Designing a minibinder against a Bacteroidota nucleotidyltransferase domain-containing protein

The target was a nucleotidyltransferase domain-containing protein from Bacteroidota.

Target sequence: MNQFGLSDQNMKEITEVLERYPQVHKAVIYGSRATGTYRPGSDIDLTLFGDESLTRDVLLMIMSDIEDTWIPHFVDLSIFDHIQNEALKEKISRQGKVFYEKKKMDSAARADQSA

Starting binder sequence: SREFNAARLQRFLKILVAEIERAGVSDELARAAREALARFDPEGDVEAQRAETRDLLDRYVELLQ

Structure prediction before any mutation:
């Protein structure tokens, strides 16, 4: 179990879904799993960061892919820039922790291109 | 578990119905989505219901293009 109360397999299943979407630049976990106050059945609260290509339809596709996983938790997904509640956005900024960050292609692309 | 997977899928279907209704892009698709939610059976074939939900999503995304 990691600091969020999630197994390595749970983390892998979620991050592998997110990696399919180049529109997702970063995911931040917040709420009880970020503050360490979670219960065993607590939801996974994630908010996604990206540019204008990260749209509601992309969010729905990510949610649908999560349905194919064996994660034993509800995953509440949102797009940070679409959250209208400013107090919530401030709470996420203060208490949230980076859950996933898109790998920079620069290093991997240079290595692959050198071959 | 099967029961948890069905509950999670039902929650997603509720979200999808709300998004299709909010967008207002197709009355026919909105009705199909509401009907799928109304007949959702957590004791039923979860994989078949997941495929139906994915089909609704795919149809919605196509209309947004």
């Amino acid at each position: 179990m990691n600091q969020f109360g999630l197994s390595d397999q749970n983390m892998k299943e979620i991050t592998e879904v997110l990696e399919r979407y180049p529109q997702v630049h970063k995911a931040v976990i917040y709420g009880s799993r970020a503050t360490g106050t979670y219960r065993p059945g607590s939801d996974i609260d994630l908010t996604l960061f990206g540019d204008e290509s990260l749209t509601r339809d992309v969010l729905l596709m990510i949610m649908s892919d999560i349905e194919d996983t064996w994660i034993p938790h509800f995953v509440d997904l949102s797009i940070f820039d679409h959250i209208q509640n400013e107090a919530l956005k401030e709470k996420i900024s203060r208490q949230g922790k980076v859950f996933y960050e898109k790998k920079k292609m620069d290093s991997a692309a240079r290595a692959d291109q050198s071959a | 578990s099967r029961e948890f997977n069905a509950a999670r899928l039902q929650r997603f279907l509720k979200i999808l119905v709300a998004e299709i209704e909010r967008a207002g892009v197709s009355d026919e698709l909105a009705r199909a989505a509401r009907e799928a939610l109304a007949r959702f059976d957590p004791e039923g074939d979860v994989e078949a219901q997941r495929a139906e939900t994915r089909d609704l999503l795919d149809r919605y995304v196509e209309l947004l293009q």

All structures and binding effects described here came from prediction, and none was measured.

The first step put glutamate in place of the binder's Phe4, methionine in place of Phe12 and isoleucine in place of Val61. The design was predicted to bind far worse. Phe4 had rested against the target's Pro72, His73 and Phe74, and Phe12 against its Met63, Ser64 and Glu67. No reliable pose emerged afterwards, so blame could not be apportioned. The starting design remained the template, the best design so far.

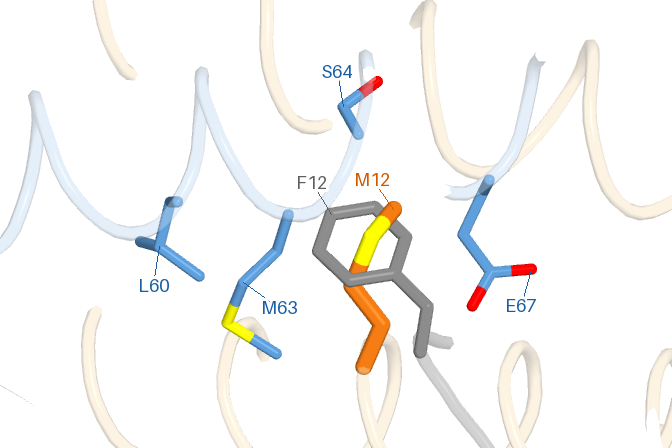
Methionine in place of Phe12 near target Leu60, Met63, Ser64 and Glu67, with old side chains gray, new ones orange and target residues blue. The close-ups each come from a single predicted structure, whose polar contacts are dashed; the text follows the consensus of the predictions, so the two can differ.

Next came alanine in place of both Val61 and Leu63 in the binder's third helix. The modelled interface deteriorated. Val61 had only grazed the target's Asp57 and Met61, alanine still grazed Met61, and position 63 had no lasting contact either way. These contacts explained little, and the pair was dropped.

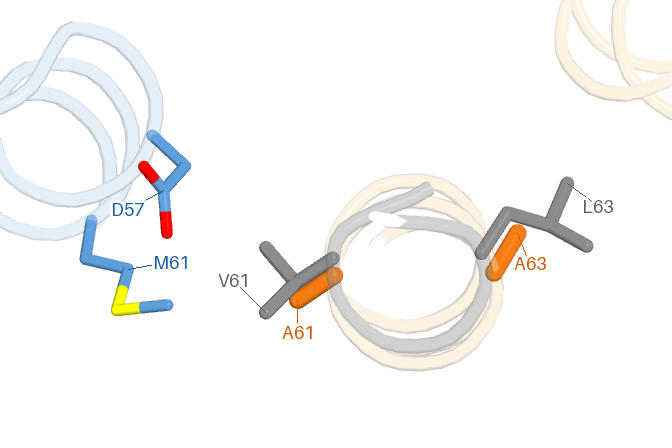
Alanine in place of Val61 and Leu63, with target Asp57 and Met61.

The third step brought glutamine in place of the binder's Lys14, leucine in place of Val46 and histidine in place of Leu64. This was predicted to strengthen binding. Positions 14 and 46 made no steady contact, while His64 kept leucine's packing against the target's Asp57 and added a hydrogen bond to it. A polar ring plausibly suited that carboxylate better, though its effect was not isolated. All three replacements entered the template.

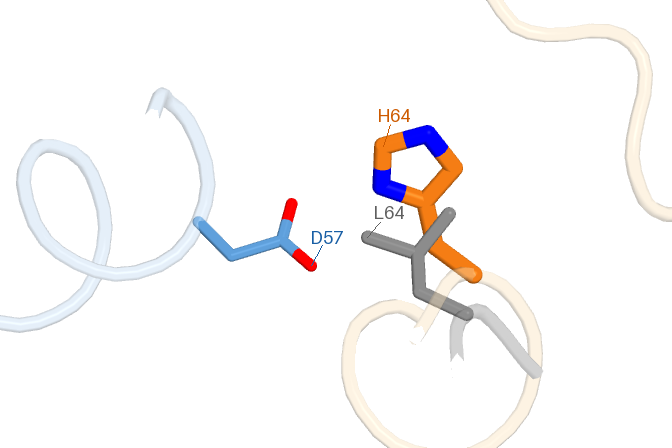
Histidine in place of Leu64, with target Asp57.

With leucine in place of Ile15 and alanine in place of Glu19, both in the first helix, the binder was much less likely to bind, by the model. Position 15 was marginal with either residue. Glu19, however, had formed a salt bridge with the target's Arg56 and packed against its Leu60, whereas alanine merely brushed Leu60. The lost charge pair was the likelier cause, despite a new hydrogen bond from binder Tyr60 to target Asp57. Neither replacement was kept.

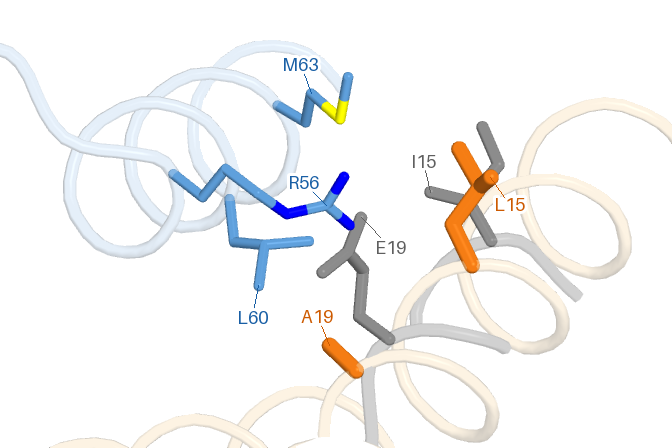
Alanine in place of Glu19 and leucine in place of Ile15, with target Arg56, Leu60 and Met63.

Isoleucine in place of the binder's Leu57, with methionine in place of its terminal Gln65, was predicted to be very damaging. Leu57 had lain against the target's Leu60 and Met61, but isoleucine met Ser64 instead. Branching nearer the backbone may have drawn the side chain off that hydrophobic patch. Met65 came into closer contact with target Asp57, yet the template stood.

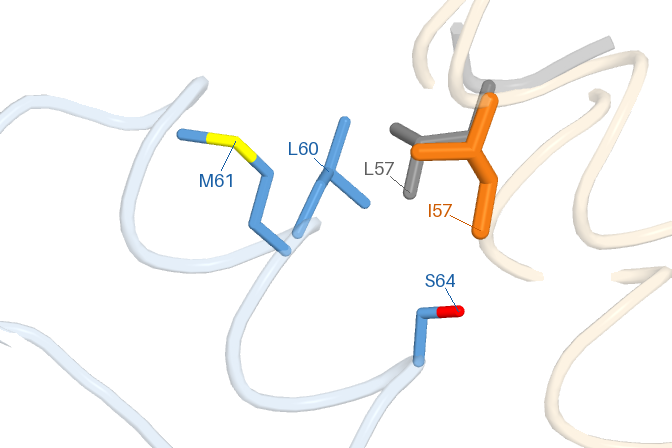
Isoleucine in place of Leu57, with target Leu60, Met61 and Ser64.

Serine in place of the binder's Ala23 was predicted to be tolerated, with essentially no change. Neither residue engaged the target consistently, so the hydroxyl apparently had little to offer. The template kept alanine.

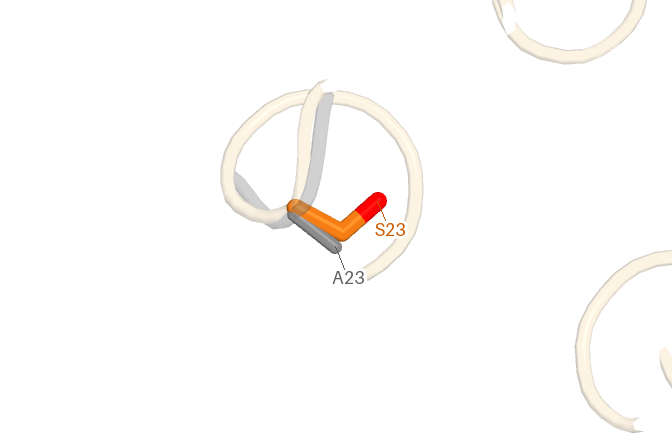
Serine in place of Ala23, with no target residue near enough to draw.

The seventh step put isoleucine in place of the binder's Phe4. The modelled interface improved. Isoleucine stayed against Pro72 and His73 in the target's loop but gave up the contact with Phe74. A more compact hydrophobic group may have fitted the loop more comfortably, although the contacts alone did not account for the gain. Ile4 joined the template.

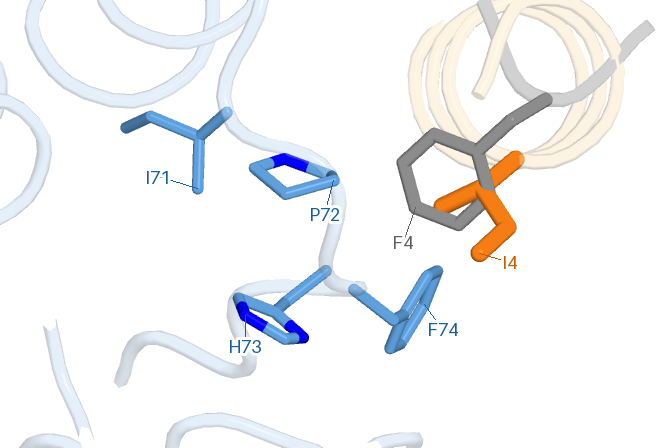
Isoleucine in place of Phe4, with target Ile71, Pro72, His73 and Phe74.

Leucine in place of the binder's Arg8, together with lysine in place of Arg54, was predicted to weaken binding sharply. Arg8 had hydrogen-bonded to the target's Thr69 and to the backbone of Ile66 and Ile71, formed a salt bridge with Glu67, and packed on Glu67 and Phe74. Leucine retained only Phe74, the pose moved, and binder Ile4 slipped off target His73. Since Lys54 preserved the salt bridge to target Asp68, suspicion fell on position 8. Both replacements were discarded.

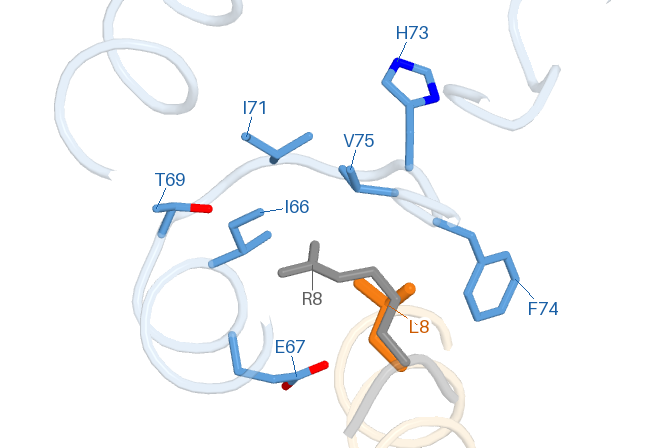
Leucine in place of Arg8, with target Ile66, Glu67, Thr69, Ile71 and Phe74.

The ninth step combined methionine in place of the binder's Arg8, tryptophan in place of Arg22 and valine in place of Leu57. It was predicted to bind much worse. Methionine lay against the target's Glu67, His73 and Phe74 but supplied none of arginine's polar bonds. Trp22 removed a positive charge near target Arg56 without finding a contact, and Val57 traded target Leu60 for Ser64 while keeping Met61. Binder Val61 settled onto target Asp57 and Met61, but the losses probably outweighed this, and nothing was carried forward.

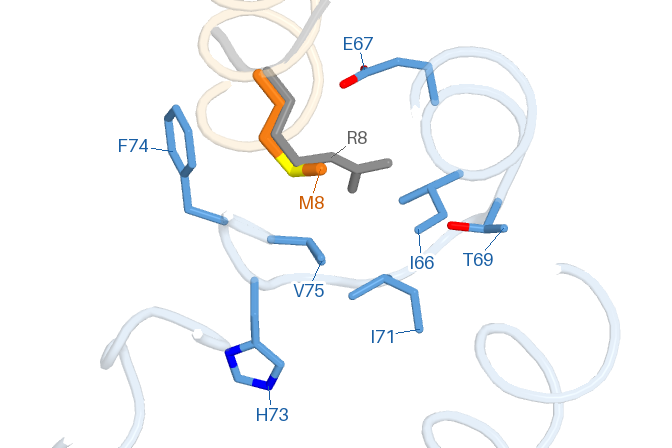
Methionine in place of Arg8, with target Ile66, Glu67, Thr69, Ile71, His73 and Phe74.

Alanine in place of the binder's Ile4 was predicted to be highly damaging. The methyl group scarcely reached the target's Pro72 and lost His73, and binder Arg8 lost its hydrogen bond to target Thr69. Position 4 seemed to need enough hydrophobic bulk to reach the loop, so isoleucine stayed.

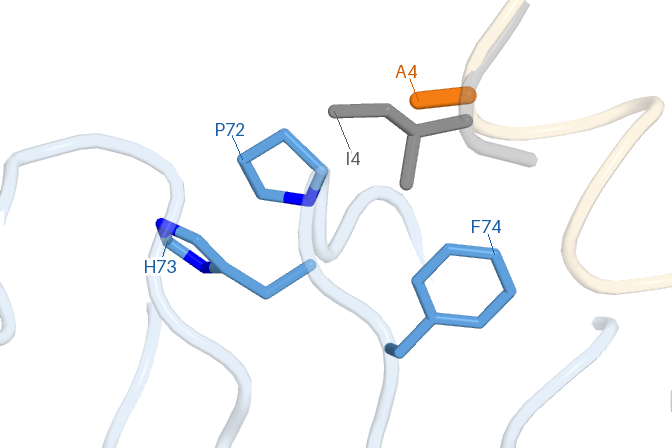
Alanine in place of Ile4, with target Pro72, His73 and Phe74.

Then came lysine in place of the binder's Arg8, arginine in place of Glu19 and lysine in place of Arg22. By the model, this design was far less likely to bind, and it had no dependable pose. Lysine lacks arginine's broad fan of hydrogen-bond donors, and Arg19 put a positive charge where the target's Arg56 had paired with a negative one. Either could have hurt, and the template was unchanged.

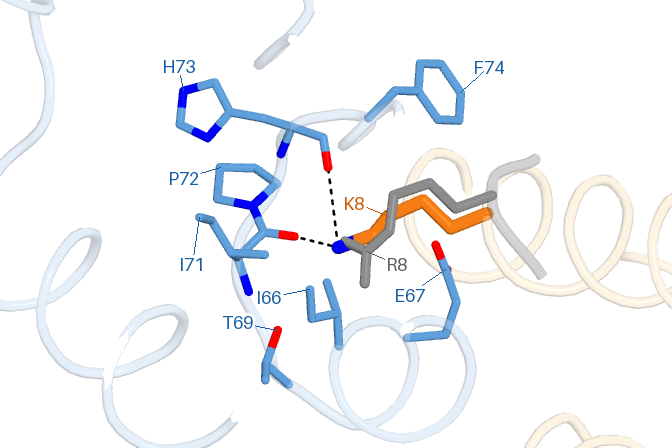
Lysine in place of Arg8, with target Ile66, Glu67, Thr69, Ile71 and Phe74.

The twelfth step put phenylalanine in place of the binder's Glu19. The modelled interface deteriorated greatly. The ring packed against the target's Arg56 and Leu60, but the salt bridge was gone. This lone replacement suggested that packing could not substitute for negative charge here, and glutamate was retained.

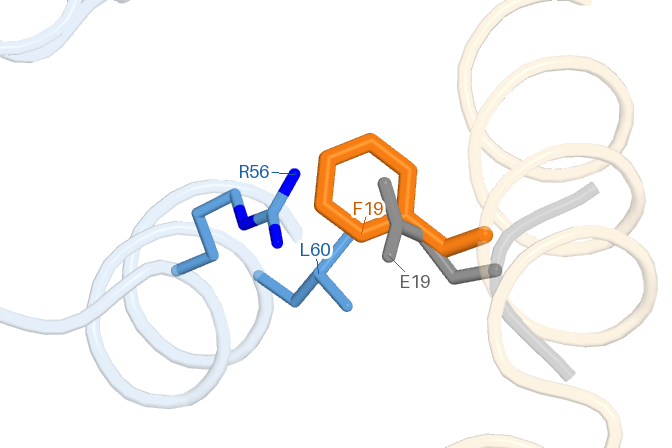
Phenylalanine in place of Glu19, with target Arg56 and Leu60.

Alanine in place of the binder's Phe12, with valine in place of Leu46, was predicted to weaken binding severely. Phe12 had covered the target's Met63, Ser64 and Glu67, and Leu46 by now touched its Trp70. With both side chains shortened, the model found no convincing pose. Lost packing was a reasonable explanation, though the two effects could not be separated. The template kept both larger residues.

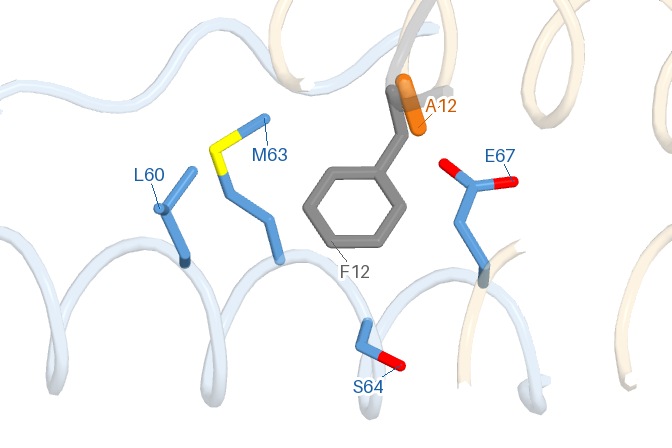
Alanine in place of Phe12, with target Leu60, Met63, Ser64 and Glu67.

With tyrosine in place of Asp55 and methionine in place of Tyr60, the binder was predicted to bind about as well as before. Position 55 stayed clear of the target. Methionine only skimmed target Asp57 and Leu60, where tyrosine had packed on Leu60, but binder Val61 gained contact with Asp57, perhaps compensating. The pair was not adopted.

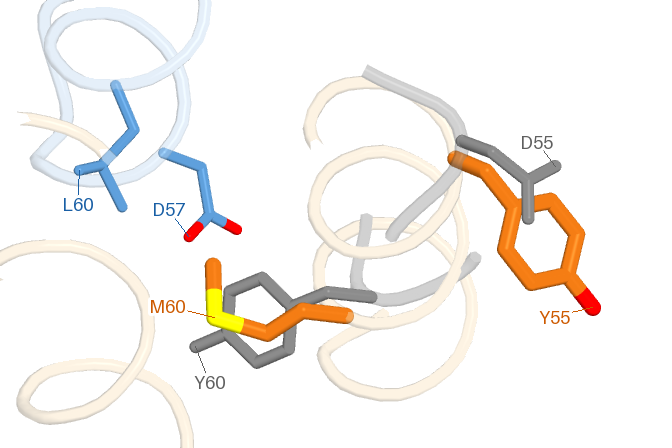
Methionine in place of Tyr60 and tyrosine in place of Asp55, with target Asp57 and Leu60.

The fifteenth step put leucine in place of the binder's Asn5 and aspartate in place of Glu19. Together they were predicted to be advantageous. Leucine gave up asparagine's hydrogen bond to the backbone of target Ile71 but kept its contact with Trp70, plausibly a better partner for a nonpolar side chain. Aspartate preserved both the salt bridge to target Arg56 and the packing on Leu60. Binder Arg8 gained packing on target Ile66 while losing a hydrogen bond to Thr69. Neither replacement could claim sole credit, and both entered the template.

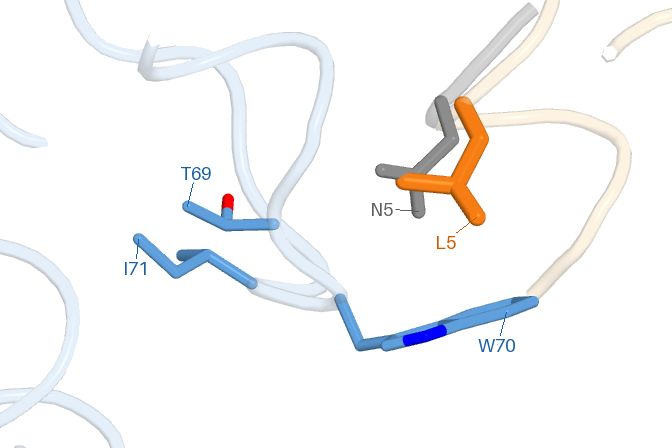
Leucine in place of Asn5, with target Thr69, Trp70 and Ile71.

Valine in place of the binder's Leu9 was predicted to bind worse. The backbone hydrogen bond with target Glu67 survived, but the shorter side chain no longer packed against that residue. Neighbouring Arg8 regained one hydrogen bond to target Thr69, yet lost its packing on Ile66 and its bonds to the backbone of Thr69 and His73. Leucine may have helped to seat the arginine, and it was kept.

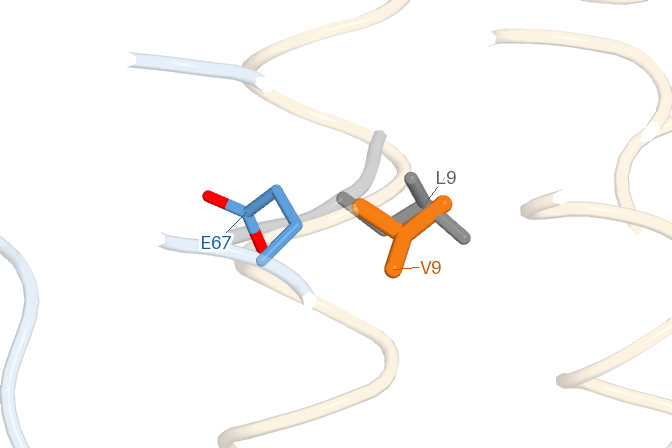
Valine in place of Leu9, with target Glu67.

The best design was therefore the template from the fifteenth step, carrying Ile4, Leu5, Gln14, Asp19, Leu46 and His64. It had a confidently modelled interface and was predicted to bind far better than the starting design.

Final binder sequence: SREILAARLQRFLQILVADIERAGVSDELARAAREALARFDPEGDLEAQRAETRDLLDRYVELHQ

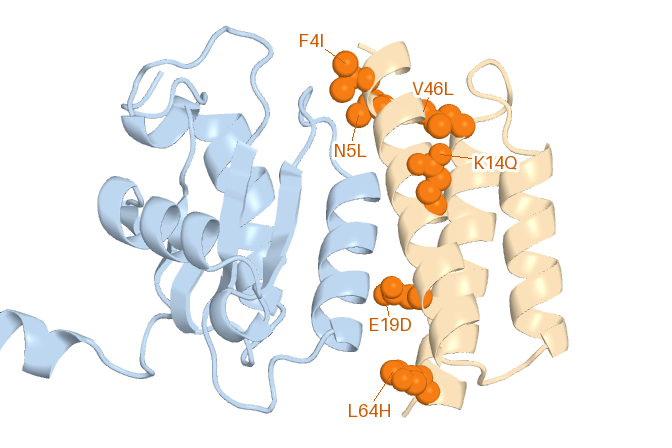
The final complex, with the target pale blue, the binder pale orange and side chains that differ from the start as orange spheres.

For this target, the predictions favored arginine at binder position 8, pairing with target Glu67 and hydrogen-bonding to the backbone of Ile66, Thr69, Ile71 and His73. Around it they favored medium-sized hydrophobic residues: isoleucine at 4 against the target's loop, leucine at 9 against its Glu67 and, less certainly, leucine at 5 against its Trp70. They also favored an acidic residue at binder position 19, facing target Arg56.

On evidence from combined replacements, the predictions preferred the binder's Phe12 and Leu57 along the target helix bearing Leu60, Met61 and Met63, and its His64 beside target Asp57. Binder Arg11 and Arg54 formed salt bridges with target Asp76 and Asp65 in the final model, though their value was never isolated. The changes to avoid, by the model, were replacing the binder's Arg8, removing the negative charge at 19, shrinking 4 to alanine, shortening 9 or 12, and putting isoleucine or valine at 57.